Protein surfaces that mix greasy patches with clusters of charge pose a familiar problem in molecular recognition: a binder must cover the nonpolar part without stranding its own polar groups, and must answer each charge with a suitable partner. The target here, a UDP binding domain-containing protein from Streptomyces, presents such a surface to a small designed protein, a minibinder.

Target sequence: MVDLARQQLDGNLAGKRVTIWGAAFKPNTDDIRDSPALAVAQKLHELGATVTVTDPQALDNARKTHPELDDIEDPIAAVRDADLLLHLTEWPQYSHIDPHRLAARTATPRVIDGRGTLHTDTWRDAGWVVRALGRPRSAGWPGRVTPP

Starting binder sequence: SRERERAREVFRRVLEAFREKKDEMSPDELEEYLQRLAQELAKDMVFLVNVDFEDGVWYLSMLAIGPSGPIVAELELSEDEVEEALEEQ

On the target, helix residues P36, A39, V40, L44 and L47 offer a largely nonpolar face, with K43 among them. Strand residues I112 and L133 add more nonpolar surface. Around these lie the positive charges of K26, R115, R131, R135 and R137, and the negative charge of D34.

The starting binder meets this site mainly with its helix 2 and its strands. Binder D28 pairs with target K26, E31 with R115, R36 with D34, and E74 with R131, while binder V46 rests on target V40 and K43, and L63 on L133. Each trial below swaps one or more binder residues in the working design, the best found so far. Structures and outcomes alike are computed; nothing here has been tested at the bench.

## Trial 1: S1E with Q35E

S1E with Q35E, and predicted binding to the target: no real change. Residue 1, in a loop, has no lasting contact with the target before or after. Q35, on helix 2, lies against target P36; as glutamate it forms a salt bridge with target R115 instead. The binder shifts slightly, and Q39 and A42 gain hydrogen bonds to target K43, but N50 loses its hydrogen bond to R115. The new charge pair may simply be offset by that loss. The working design stays as it was.

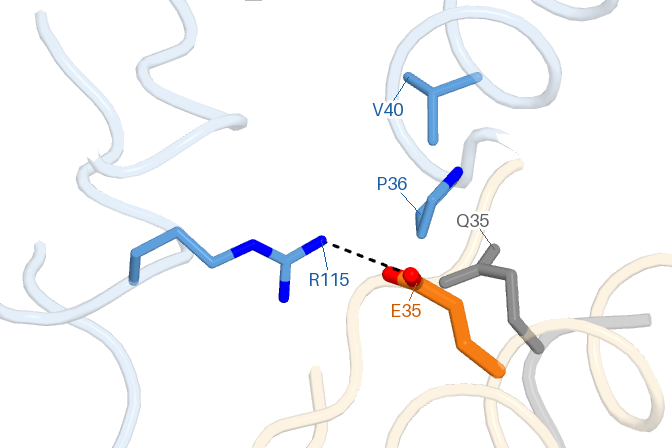
Q35E in close-up, with the old side chain gray, the new one orange and target residues P36, V40 and R115 blue. Throughout, dashed lines are the polar contacts of just the one model drawn; some don't hold up in repeat predictions, and the text doesn't count them.

## Trial 2: E31L

The interaction made by the E31L variant is predicted to gain strength over the working design. E31, on helix 2, holds a salt bridge with target R115. Leucine gives that up and settles against target P36. The binder shifts, bringing E32 against P36 as well and L48 against target I112. A likely reason is that a nonpolar side chain suits the proline surface better than a charged one. E31L is carried forward.

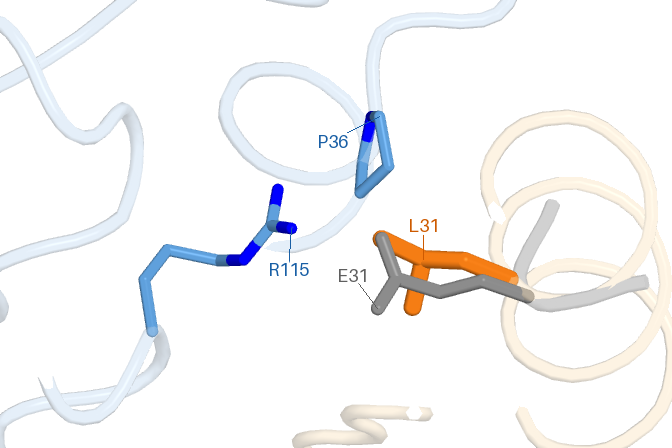
E31L in close-up, with target residues P36 and R115.

## Trial 3: V49F with S78E

Let's talk about V49F with S78E. Together they are not expected to change binding to the target noticeably. V49, on strand 1, only grazes target L133; the larger phenylalanine grazes G114 and R115 too, without settling firmly on any of them. Residue 78, on strand 3, has no lasting contact as serine or as glutamate. The added ring probably counts for little because it stays at the margin. Neither swap is kept.

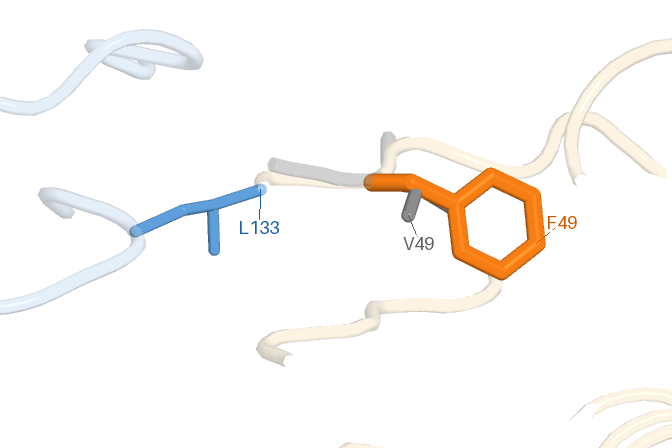
V49F in close-up, with target residue L133.

## Trial 4: Q39M

Evaluated: Q39M. This binder is predicted to bind more weakly than the working design. Binder Q39, on helix 2, lightly touches target A39, V40 and K43. Methionine sits more firmly on K43, but its contact with A39 and V40 is no longer seen. Being nonpolar may not help here if the side chain misses the nonpolar residues beside it. Q39 remains.

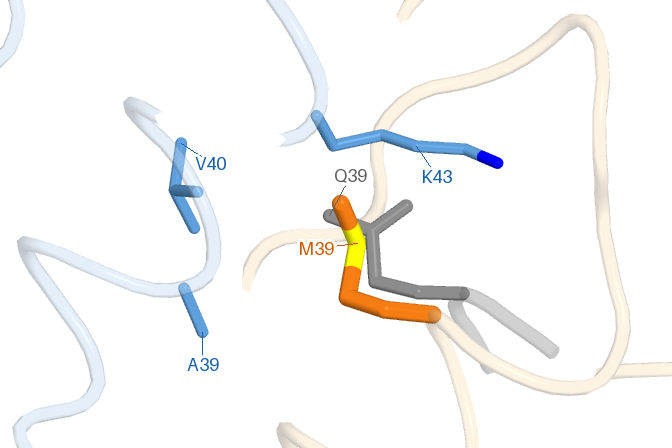
Q39M in close-up, with target residues A39, V40 and K43.

## Trial 5: S61D

The S61D variant binds the target worse, probably. S61, on strand 2, lies against target L133, and its side chain hydrogen-bonds to the backbone of target G134. Aspartate keeps the contact with L133 but not the hydrogen bond. Elsewhere, L31 loses its packing on P36 and N50 its packing on R115. The missing hydrogen bond is a plausible part of the cost. S61 remains.

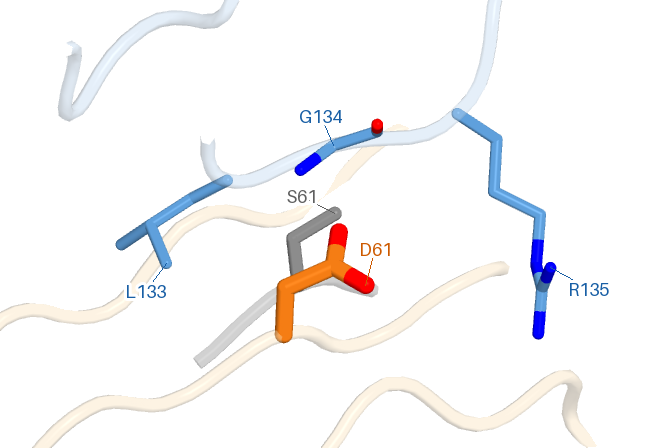
S61D in close-up, with target residues L133, G134 and R135.

## Trial 6: D44M

D44M, and predicted binding to the target: downward, by a large margin. D44 sits in the loop between helix 2 and strand 1, where it makes only slight contact with target L47. With methionine, the model no longer places the binder on the target with any confidence, so there are no new contacts to interpret. Losing so slight a contact does not explain so large an effect. D44 remains.

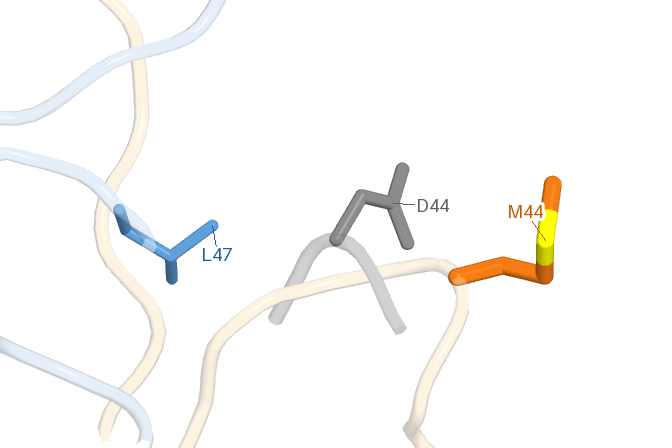
D44M in close-up, the variant laid onto the earlier design's pose, with target residue L47.

## Trial 7: L77F

The interaction made by the L77F variant is predicted to lose strength against the working design. L77 is on strand 3, and neither leucine nor phenylalanine shows a lasting contact with the target in this comparison. The contacts therefore offer no explanation for the decline. L77 remains.

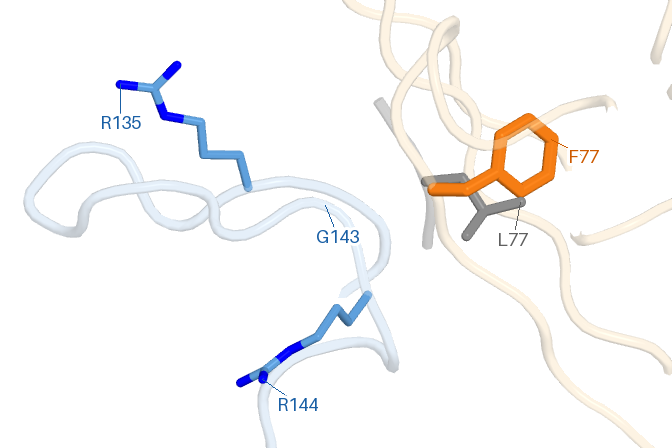
L77F in close-up, with target residues R135, G143 and R144.

## Trial 8: D44Q with N50G

Let's talk about D44Q with N50G. The pair is predicted to hurt binding to the target severely. D44 again starts with slight contact to target L47. N50, on strand 1, does much more: its side chain hydrogen-bonds to R115 and to the backbone of L133, and lies against both residues. The variant has no reliable placement on the target, so its contacts cannot be read. Glycine has no side chain with which to replace those of N50, which may contribute, but the two swaps came together and the blame cannot be divided. Neither is kept.

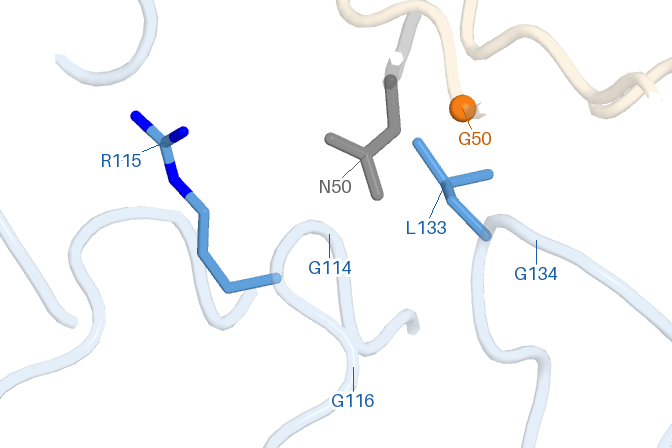
N50G in close-up, with target residues G114, R115, G116, L133 and G134.

## Trial 9: Q39L with E76H

Evaluated: Q39L with E76H. This binder is predicted to bind more strongly than the working design. Where binder Q39 merely brushed target A39, V40 and K43, leucine packs against all of them. On strand 3, E76 leaves its place against target G134, and histidine makes light contact with A132 and L133. Nearby, Q35 reaches V40, the backbone of A42 hydrogen-bonds to K43, and L63 packs on R131. Leucine's broader nonpolar contact is a reasonable source of the gain, though the share owed to E76H is unknown. Both swaps are carried forward.

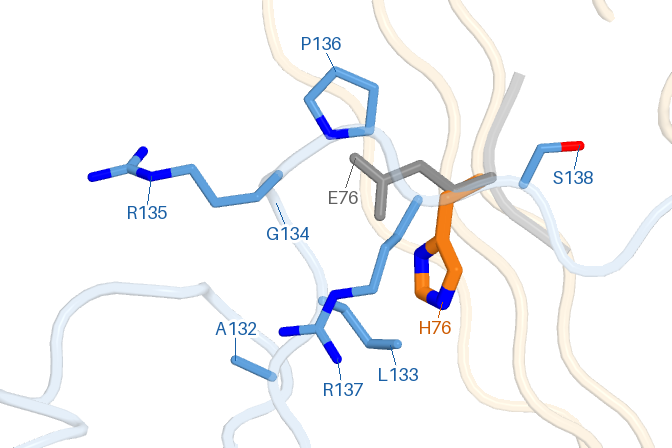
E76H in close-up, with target residues A132, L133, G134, R135, P136, R137 and S138.

## Trial 10: L15V with V46F

The variant with L15V and V46F binds the target worse, probably. Residue 15, on helix 1, has no lasting contact either way. V46, on strand 1, packs against target K43 and L44; phenylalanine packs against L44 and L47 instead. Farther along, L63 and E74 lose their packing on R131, and P70 its packing on R110. The larger ring may fit this spot less well than valine, at the expense of contacts elsewhere. Neither swap is kept.

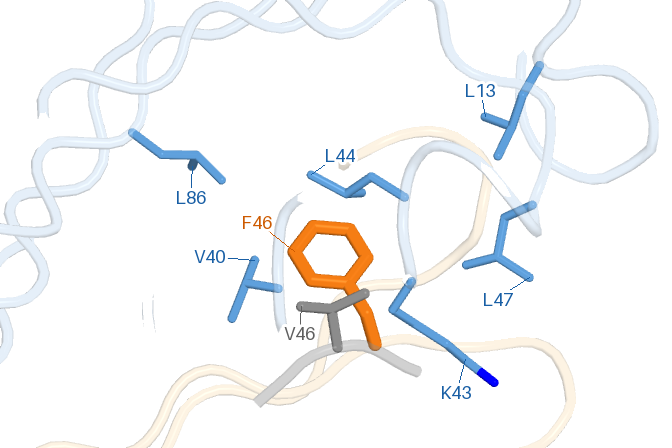
V46F in close-up, with target residues L13, V40, K43, L44, L47 and L86.

## Trial 11: N50Y with L63S and G66V

N50Y with L63S and G66V, and predicted binding to the target: downward, by a large margin. Tyrosine at position 50 packs on target R115, L133 and G134, but the hydrogen bond from N50's side chain to the backbone of L133 is gone. L63, on strand 2, packs on I112, R131 and L133; serine only brushes L133. In a loop, G66 has a faint contact with L13, and valine a faint one with G11. P67 gains packing on L13 and L44 but leaves N12, while P70 and E74 lose their packing on R110 and R131. Small, polar serine probably covers the nonpolar surface poorly, but no single swap can be held responsible. None is kept.

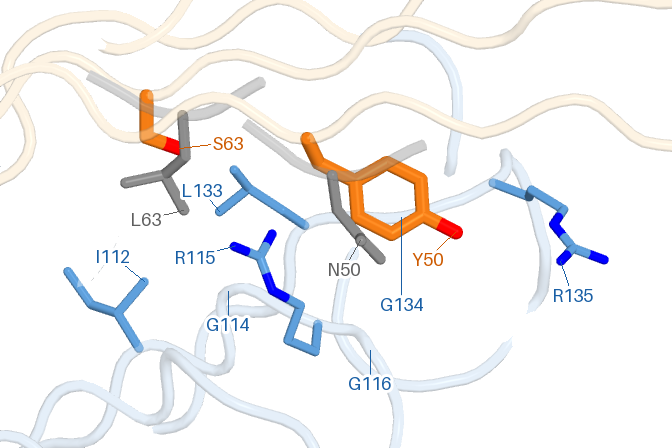
N50Y and L63S in close-up, with target residues I112, G114, R115, G116, L133, G134 and R135.

## Trial 12: E32M

The interaction made by the E32M variant is predicted to gain strength over the working design. E32, on helix 2, packs on target D34 and P36, which puts its negative charge close to another. Methionine keeps both contacts and adds F25. Some packing is lost farther off, by L63 and E74 on R131 and by P67 on N12. Relief from the like charges is a likely reason for the gain. E32M is carried forward.

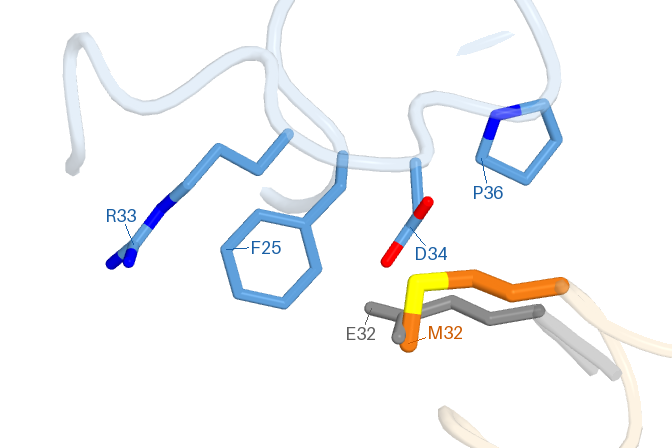
E32M in close-up, with target residues F25, R33, D34 and P36.

## Trial 13: A85Y

Let's talk about A85Y. It is not expected to change binding to the target noticeably. A85, on helix 3, brushes target R144, and so does the much larger tyrosine. The extra size seems to bring no firmer contact, which fits the flat result. A85 remains.

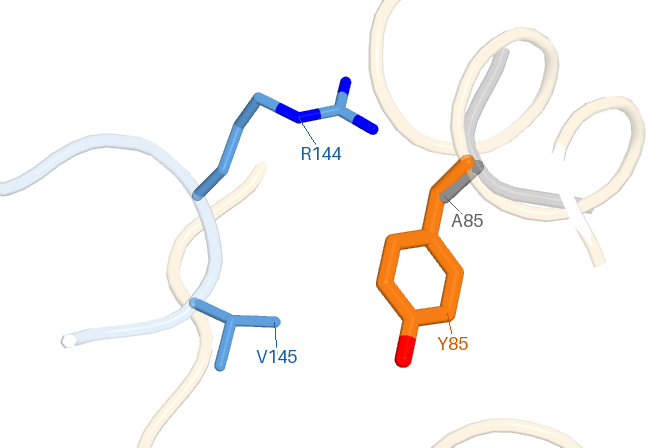
A85Y in close-up, with target residues R144 and V145.

## Trial 14: V46D

Evaluated: V46D. This binder is predicted to bind far more weakly than the working design. V46 packs on target L44 from strand 1. With aspartate, the binder takes up a different pose, and residue 46 only grazes target A39. A negative charge is probably a poor substitute for a nonpolar side chain beside leucine. V46 remains.

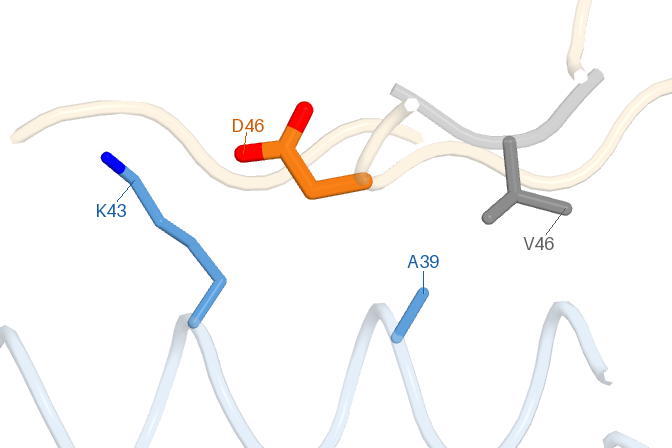
V46D in close-up, the old binder laid onto the new pose, with target residues A39 and K43.

## Trial 15: M32R with D52E and S68D

The variant with M32R, D52E and S68D binds the target better, probably. Arginine at position 32 keeps methionine's packing on target F25, D34 and P36, and its side chain adds a hydrogen bond to the backbone of R33. On strand 1, D52 gives up its packing on R135 and a hydrogen bond to that residue's backbone; glutamate packs on G134. In a loop, S68 barely meets N12, whereas aspartate packs on it. D28 also comes to rest on F25. A positive charge near D34 is a plausible advantage, although no salt bridge appears there and the swaps were not separated. All are carried forward.

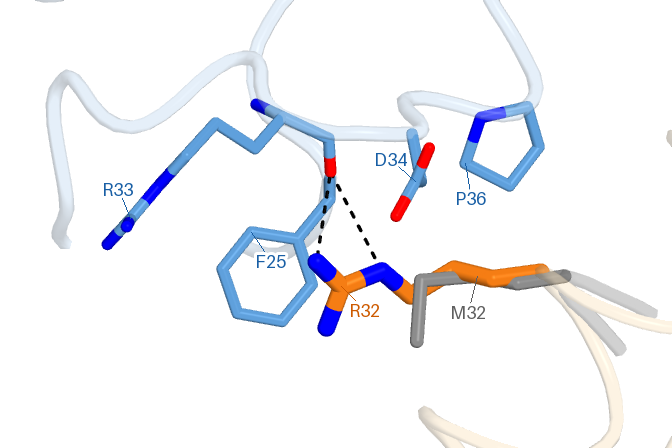
M32R in close-up, with target residues F25, R33, D34 and P36.

## Trial 16: R12V

R12V, and predicted binding to the target: no real change. R12 is on helix 1 and has no lasting contact with the target; neither does valine. A residue that does not take part in the interface would be expected to matter little to it, as here. R12 remains.

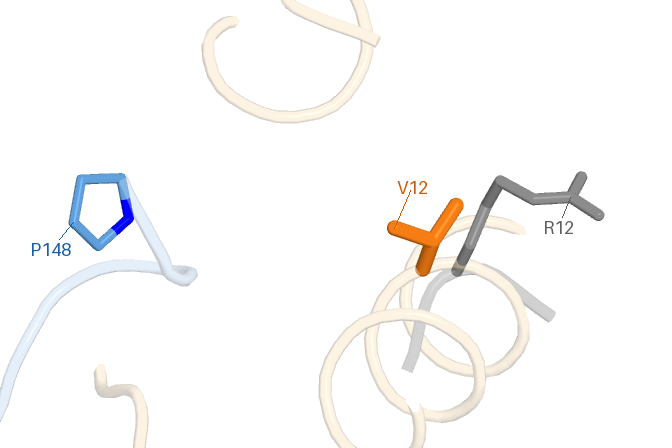
R12V in close-up, with target residue P148.

## The design that emerges

The best design overall is the one from trial 15. Relative to the start it carries E31L, E32R, Q39L, D52E, S68D and E76H, and it is predicted to bind far better.

Final binder sequence: SRERERAREVFRRVLEAFREKKDEMSPDELLRYLQRLALELAKDMVFLVNVEFEDGVWYLSMLAIGPDGPIVAELHLSEDEVEEALEEQ

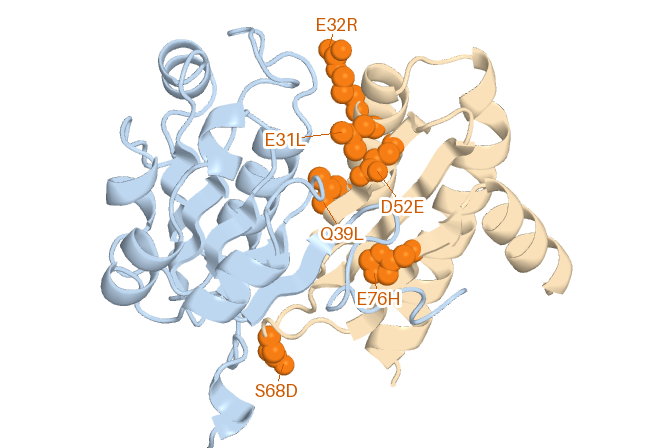
The whole final complex, with the target pale blue, the binder pale orange and the side chains that differ from the start shown as orange spheres.

## What this target wants from a binder

The predictions favor a helix that sets nonpolar side chains against the target's own helix. Leucine suits binder position 31, against P36, and probably position 39, where it covers A39, V40 and K43; methionine at 39 covers less and fares worse. Next to D34, position 32 should not be negative. Methionine is predicted to improve on glutamate there, and arginine may do better still, though it was tried only alongside other swaps.

On strand 1, position 46 calls for a nonpolar side chain of modest size: valine is favored over aspartate, clearly, and apparently over phenylalanine. N50 is best kept for its polar contacts with R115 and L133, and L63 for its nonpolar cover of I112 and L133, although both were changed only in company. S61 is worth keeping for its hydrogen bond to the backbone of G134. The lone trial of aspartate there points downward.

Some advice rests on outcomes alone. D44 is best left in place, since both trials that replace it end in a large predicted loss that its slight contact does not explain. L77 also looks better unchanged. At the margins, by contrast, a larger side chain at position 49 or 85 promises little. Above all, avoid placing negative charge beside D34 or against L44, and avoid giving up a well-placed polar contact for mere bulk.